Mutating a minibinder against an MmcQ-like protein

The starting design is a 68-residue minibinder, two helices joined by a loop, sitting against an MmcQ-like protein from an unclassified Chloroflexota bacterium.

Target sequence (possibly one domain of the protein): MEFDDLNSFLLEKPGSKLEQPFGSEVLVYKVLGKMYALVSWQAQPLLISLKCDPQQALELRKRCPSIKPGYHLNKMHWNTVTLDNSIPDNELIAMINESFRLVVASMPKRLVRTLAEIAGKEKTQKKEEAGKNGSQTNLS

Starting binder: MSRREEIERQIEEFIRSMQRKADQFLEDFLEGIESEELDEEQSEDYLQDFLDDLIFRKNIFLEQLLEQ

Folding the sequences together gives this model.
Amino acid sequence: MEFDDLNSFLLEKPGSKLEQPFGSEVLVYKVLGKMYALVSWQAQPLLISLKCDPQQALELRKRCPSIKPGYHLNKMHWNTVTLDNSIPDNELIAMINESFRLVVASMPKRLVRTLAEIAGKEKTQKKEEAGKNGSQTNLS
Amino acid sequence: MSRREEIERQIEEFIRSMQRKADQFLEDFLEGIESEELDEEQSEDYLQDFLDDLIFRKNIFLEQLLEQ
């Protein structure tokens, strides 16, 4: 997966916001202020760090040489994946979705409701920006 | 401003930034606990996610400071 496709996928997740702390070479993708993906976007091959269940993280590292303990991160809860084509794109997408799910699952219910509201507004705004608004009047 | 003074200023700004993040998190975490919206496992994960962010920011800050 190339960087542009990866970046687009990450930014389309509900409430996803991008930070670049201290102008670093690491792009940090957050949901309601919590990190769920970190990308070393200038690395060749690309590196992505993702939250993972600790037991599953150990299993993945045993099976996949491309998966290492999280770089600059908590080694128990984070893996760093080298995108060297040894991991299929559908498996990478699944790992990204699981990282996002784990981060949201830890949130208080209040924040989960806030995220659902944000996701609803983002969806409505995307429909309006897609440019076919002519039949929106008077309909619920 | 000397190099030493600039480095000191950067470190002070970093520390203050981390303190503000911690204060904001404390309010949010206390609210989640008081309202019983966080169980024990969620509380550990939620706090850990905050600590992971601080650790990452510290590591990046230190890396950049040592490169200049």

The binder's second helix supplies most of the contacts, running from the target's Ser106 and Pro108, across strand residues including Met35, to the loops carrying Phe22 and His72. Acidic residues in the binder's first helix and loop face the target's Arg110 and Arg113. All structures and binding outcomes here are computational estimates, and none has been measured. Each step mutates the incumbent, meaning the best design so far.

Step 1 is Arg57Tyr. The binder's arginine forms a salt bridge with target Glu19 and rests on Phe22, but also lies near the positive Lys30. After the mutation, predicted affinity is higher, and this becomes the incumbent. The tyrosine hydrogen bonds to both Glu19 and Lys30 and leans on target Met35. A neutral hydroxyl probably suits this mixed-charge spot because it can partner either charge without repelling the other.

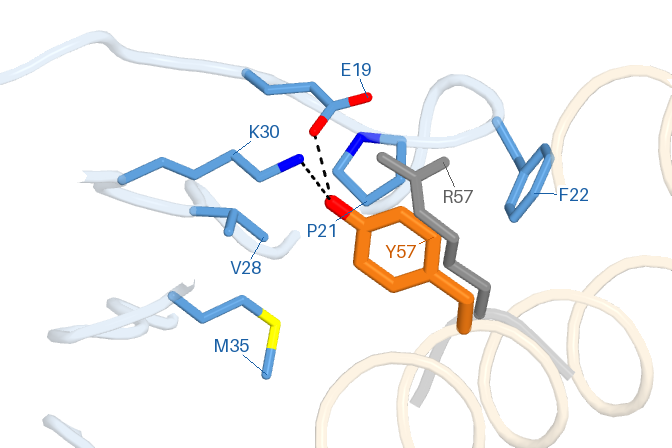
Arg57Tyr among target Glu19, Phe22, Lys30 and Met35, with the old side chain gray, the new one orange and target residues blue. Here and below, any dashes link polar atoms that lie close in one sampled model; the text goes by what most predictions agree on, which may be fewer bonds.

Step 2 combines Glu37Leu, Tyr57Trp and Gln64Ile. On the target, Glu37 engages Arg113 and the Arg110 backbone, Tyr57 bonds to Glu19 and Lys30, and Gln64 bonds to the Phe22 backbone. Per the model, binding moves downward, so the incumbent stays. Leu37 finds no lasting partner, Ile64 only grazes the target, and Trp57 fills its site without tyrosine's hydrogen bonds. Each position gives up polar contacts, and any of them could be responsible.

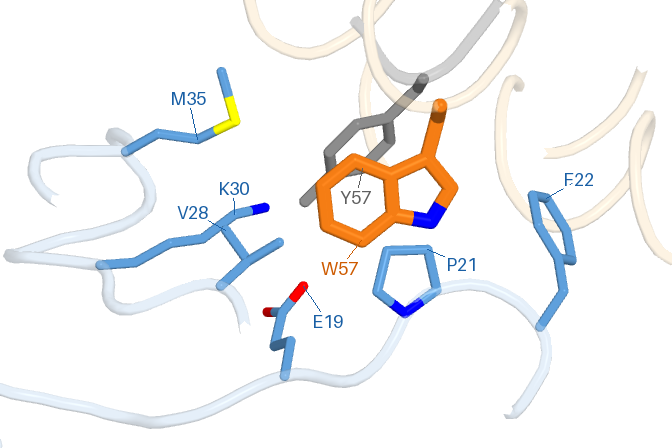
Tyr57Trp beside target Glu19, Pro21, Phe22, Val28 and Lys30.

Step 3 brings Leu38Phe and Asp45Gln. The binder's Leu38 lies against target Pro108, while Asp45 just brushes target Ser106. The mutant is predicted to hold on more tightly than the incumbent, and both mutations carry forward. Phe38 keeps the proline contact, Gln45 settles against Ser106, and binder Gln42 gains hydrogen bonds to the backbone of target Ala105 and Met107. Aromatic rings pair well with proline, though the gain could come from either mutation.

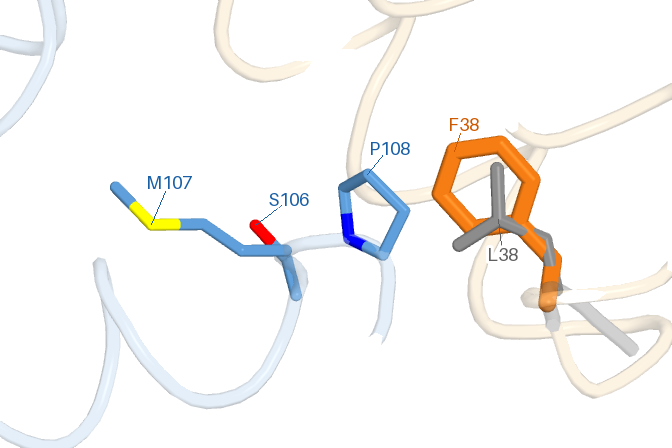
Leu38Phe next to target Ser106, Met107 and Pro108.

Step 4 tries Gln10Leu and Leu30Gly, at binder positions in the first helix with no consistent target contact. The predicted effect on binding is an improvement, and the pair is kept. Leu10 only just reaches target Phe22 and Gly30 touches nothing on the target, but binder Glu13 and Ser17 now close in on Phe22. The helix may be seated better, although the mutated residues' own contacts explain little.

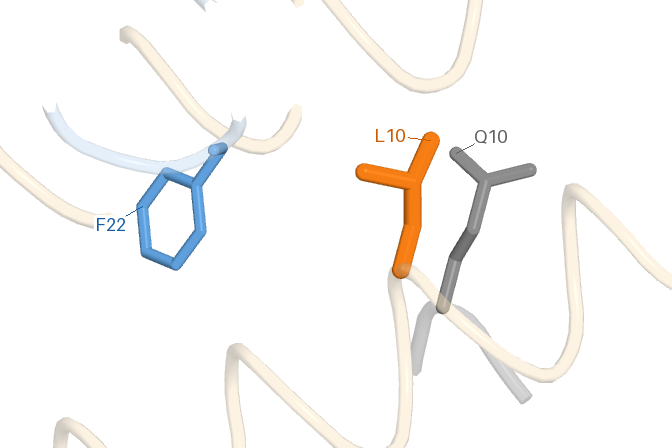
Gln10Leu near target Phe22.

Step 5 pairs Asp28Asn with Tyr57Lys. Binder Asp28 forms a salt bridge with target Arg110 and touches Leu111, while Tyr57 bonds to target Glu19 and Lys30 amid Pro21, Phe22 and Met35. Computed affinity is far lower, and both are dropped. The model cannot place this binder reliably, so there are no new contacts to read. Trading the ring for a positive charge beside Lys30 is a plausible cause, but the change at 28 may contribute.

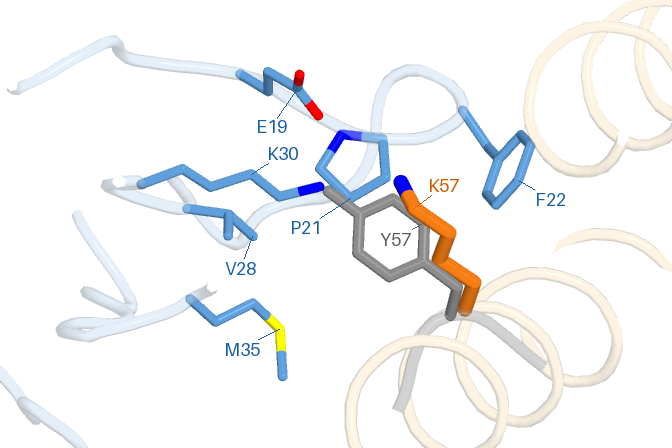
Tyr57Lys with target Glu19, Phe22, Lys30 and Met35.

Step 6 is Ser43Ala with Gln64Glu. The binder's Ser43 has no regular partner, and Gln64 lies against target Phe22 and Ser24. Modelled binding moves neither up nor down, leaving the incumbent in place. Ala43 stays out of the interface, and Glu64 keeps the Ser24 contact, suggesting that this edge position can take a charge.

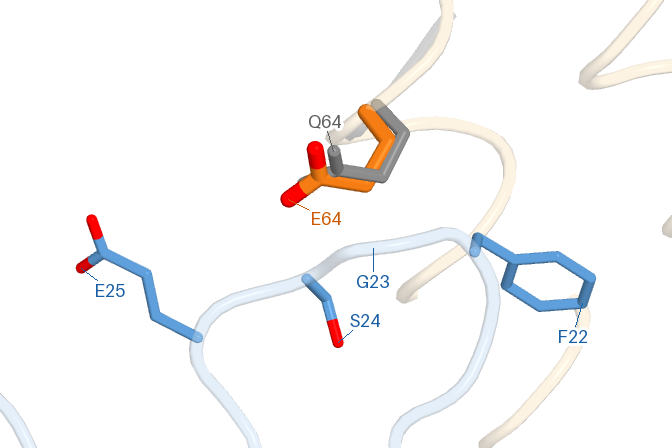
Gln64Glu by the target loop from Phe22 to Glu25.

Step 7 makes Glu31Asn and Glu37Arg. Binder Glu31 pairs with target Arg110, and Glu37 lies along target Pro108 to Arg110 while forming a salt bridge with Arg113. The mutant is expected to hold on much more loosely and is discarded. Asn31 hardly reaches Arg110, and Arg37 loses steady contact altogether. Removing acids and adding a positive charge opposite an arginine-rich patch likely explains the drop.

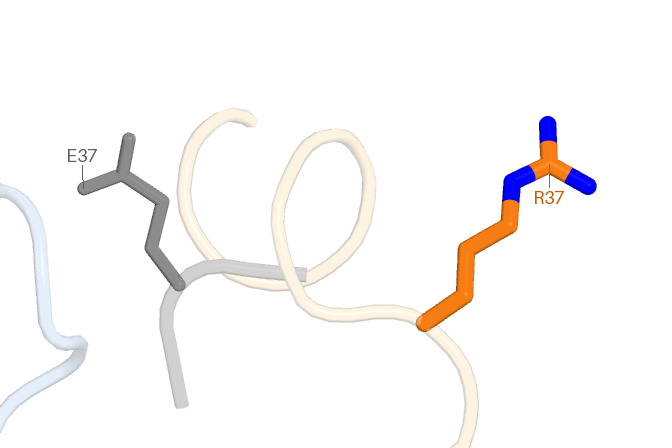
Glu37Arg, with the old binder laid onto the new pose and no target residue close enough to draw.

Step 8 tries Tyr46His and Phe61Leu. The binder's Tyr46 nestles among target Lys34, Ser106, Met107, Pro108 and Leu111, and Phe61 rests on target Phe22. The computed effect is a large reduction in binding, so neither is kept. Leu61 still meets Phe22, but His46 retains only a hydrogen bond to Lys34. The smaller, more polar ring probably underfills its site, though the leucine may share the blame.

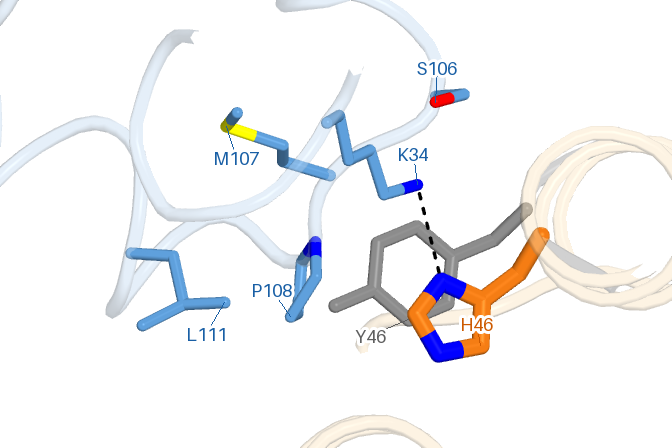
Tyr46His among target Lys34, Ser106, Met107, Pro108 and Leu111.

Step 9 combines Asp28Trp and Tyr46Phe. Binder Asp28 pairs with target Arg110, and both it and Tyr46 touch target Leu111, the tyrosine also spanning Lys34 and Ser106 to Pro108. Predicted affinity is lower, and the incumbent stands. Trp28 keeps Leu111 without the salt bridge, Phe46 keeps only Lys34 and Pro108, and binder Glu37 slips off Arg110. The tyrosine hydroxyl may help seat the ring, or tryptophan's bulk may disturb the neighborhood.

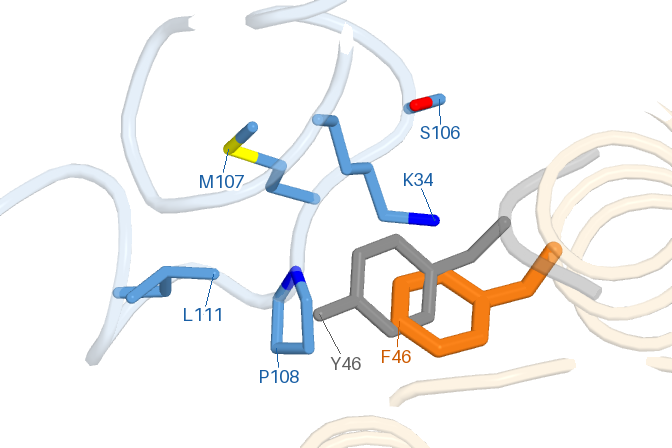
Tyr46Phe with target Lys34, Ser106, Met107, Pro108 and Leu111.

Step 10 introduces Asp28Ile, Asp39Thr and Phe56Trp. Asp28 has its salt bridge to target Arg110, Asp39 has no stable contact, and Phe56 sits among the target's Val26, Met35, Leu38, His72 and Leu73. Per the model, binding stays about level, and nothing carries forward. Ile28 lies against target Pro108 and Leu111, Thr39 remains unengaged, and Trp56 extends to target Pro21 and Val28. The pocket apparently accepts a larger ring, and the salt bridge at 28 looks replaceable, though gains and losses could be cancelling.

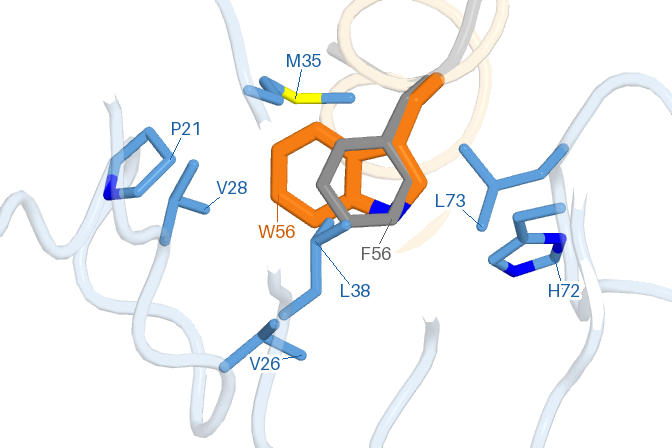
Phe56Trp amid target Pro21, Val26, Val28, Met35, Leu38, His72 and Leu73.

Step 11 is Leu54Val plus Gln64Met. The binder's Leu54 is outside the interface, and Gln64 touches target Phe22 and Ser24. The mutant is predicted to hold on about as tightly as the incumbent, which stays. Val54 makes no lasting contact and Met64 keeps glutamine's neighbors, again suggesting that position 64 is permissive.

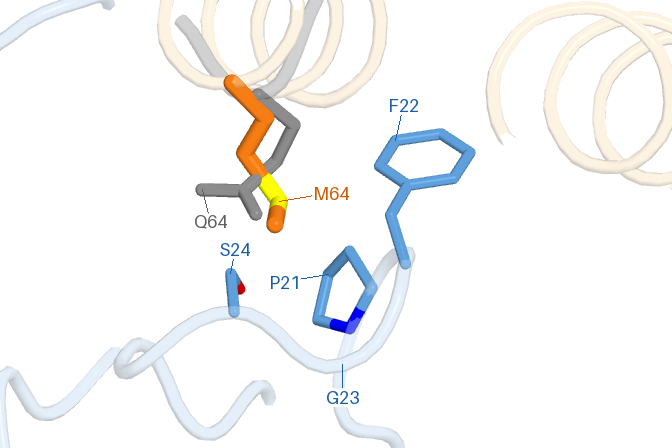
Gln64Met beside target Pro21, Phe22, Gly23 and Ser24.

Step 12 puts Glu37Lys together with Tyr46His. Binder Glu37 grips target Arg113 and the backbone of Lys109 and Arg110, while Tyr46 fills the site between target Lys34 and Pro108. The modelled effect is a reduction in binding, and the pair is rejected. Lys37 disengages, and His46 manages only a hydrogen bond to the target's Ser106 backbone. Binder Glu36 moves in on Pro108 and Lys109, but apparently cannot make up for the lost salt bridge and ring packing.

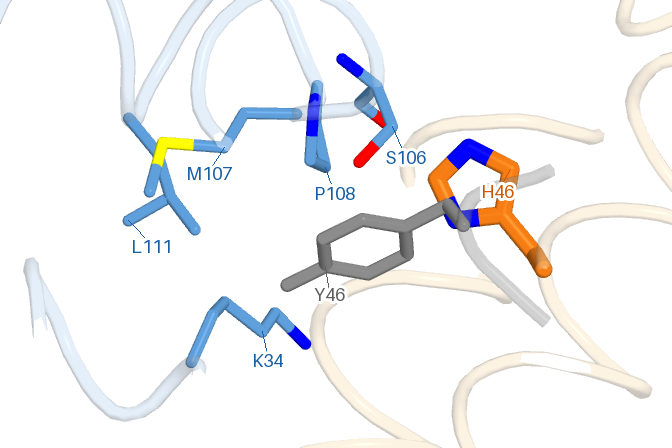
Tyr46His alongside target Lys34, Ser106, Pro108 and Leu111.

Step 13 tries Phe25Leu and Phe56Met. The binder's Phe25 skims target Lys34, and Phe56 occupies the pocket bordered by target Val26, Met35 and His72. Expected affinity is lower, so the incumbent remains. Leu25 loses touch with the target. Met56 keeps the target's Met35, Leu38 and Leu73 and gains Val28, but gives up Val26 and His72. A flexible chain may fill this pocket less well than a broad ring, although the mutation at 25 could also matter.

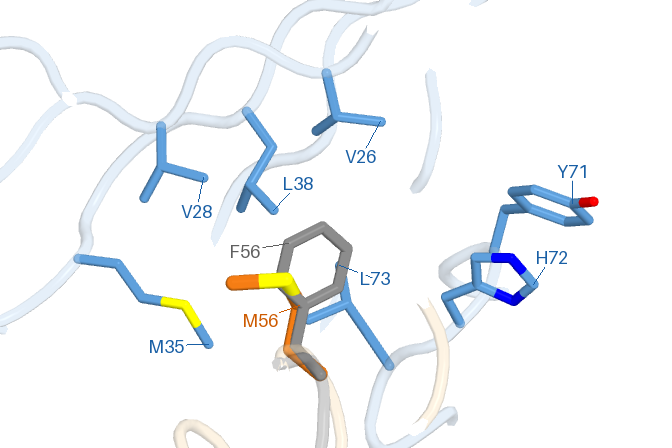
Phe56Met among target Val26, Val28, Met35, Leu38, His72 and Leu73.

Step 14 makes Glu37Tyr and Phe56His, replacing the binder's partner for target Arg113 and the ring that spans target Val26 to His72. Computed binding moves sharply downward, and neither is retained. Tyr37 only brushes target Lys109, while His56 reaches just the target's Met35, Leu38 and Leu73. The likely cost is a lost salt bridge together with a small polar ring in a mostly hydrophobic pocket.

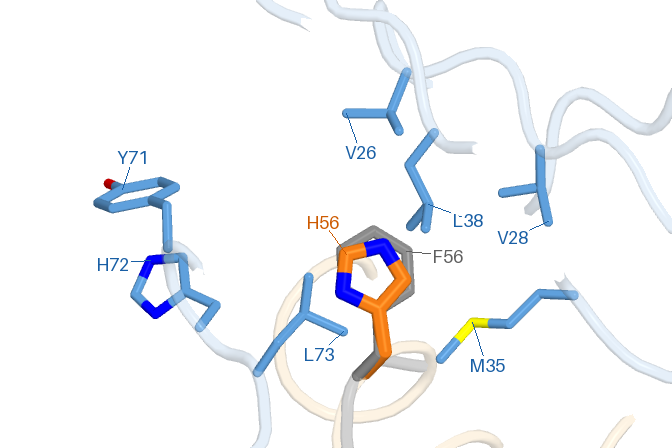
Phe56His with target Val26, Met35, Leu38, His72 and Leu73.

Step 15 is Ile60Leu alone. The binder's isoleucine makes glancing contact with target Pro21, Phe22, Ser24, Val26 and His72. The mutant is modelled as holding on about as tightly as the incumbent and is not adopted. Leucine sits more firmly against all of these except His72, while binder Ser17 loses Phe22. Closer packing here does not seem to be enough by itself.

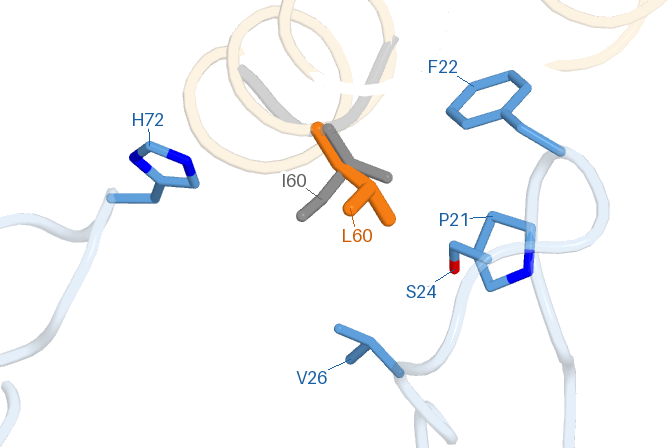
Ile60Leu near target Pro21, Phe22, Ser24, Val26 and His72.

Step 16 combines Lys21Leu, Phe50His and Ile60Leu. Binder Lys21 sits near the like-charged target Lys30, Phe50 grazes target Lys34, and Ile60 lightly touches the target's Phe22 loop. The predicted effect is an improvement, and all three enter the incumbent. Leu21 and His50 make only faint contact with Lys30 and Lys34 respectively, and Leu60 lies against target Pro21, Phe22 and Ser24. Since Ile60Leu alone was neutral, the gain seems to need at least one of the others. Relief of repulsion from Lys30 is the simplest explanation, but it is not tested separately.

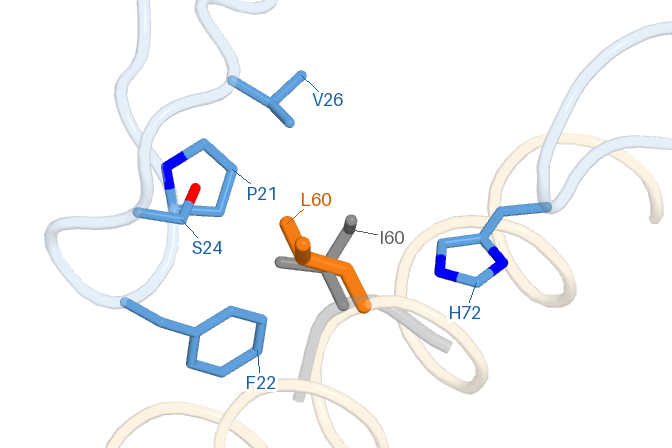
Ile60Leu beside target Pro21, Phe22 and Ser24.

Step 17 is Asp49Asn. The binder's aspartate forms a salt bridge with target Lys51 and a hydrogen bond with Ser106. Predicted affinity is about the same, so the aspartate stays. Asparagine hydrogen bonds to both partners, which suggests that a well-placed polar group matters more here than the charge.

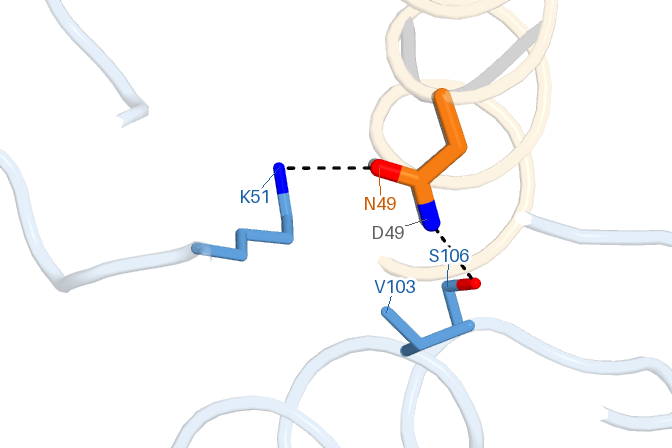
Asp49Asn with target Lys51, Val103 and Ser106.

The best design overall comes from step 16 and carries Gln10Leu, Lys21Leu, Leu30Gly, Leu38Phe, Asp45Gln, Phe50His, Arg57Tyr and Ile60Leu. It is predicted to bind far better than the starting design, and its interface is modelled with confidence.

Final binder: MSRREEIERLIEEFIRSMQRLADQFLEDFGEGIESEEFDEEQSEQYLQDHLDDLIFYKNLFLEQLLEQ

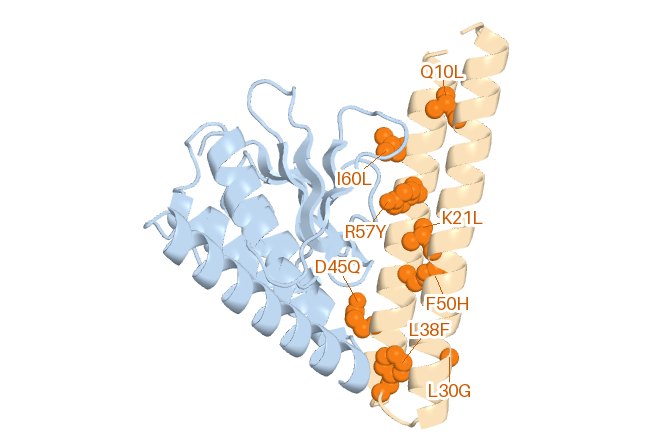
The whole final complex, with the target pale blue, the binder pale orange and side chains that differ from the start shown as orange spheres.

For this target, the predictions favor a binder built around aromatic side chains on its second helix. Tyr57 has the most direct support, offering a ring for target Met35 and Phe22 and a hydroxyl for Glu19 and Lys30. Position 56 appears to need a large aromatic, phenylalanine or possibly tryptophan, and position 46 fares best as tyrosine. The predictions also favor Glu37, probably with Glu31, opposite the target's Arg110 and Arg113. Every variant replacing Glu37 fares worse, though each includes another mutation.

Around that core, the favored design sets Phe38 against target Pro108 and gathers Leu10, Phe14, Leu60 and Phe61 around target Phe22. Binder position 49 takes aspartate or asparagine, and 64 looks flexible. The predictions argue against positive charges facing target Lys30 or the arginine patch, histidine at binder positions 46 and 56, and giving up the hydrogen bonds at 57 for extra bulk.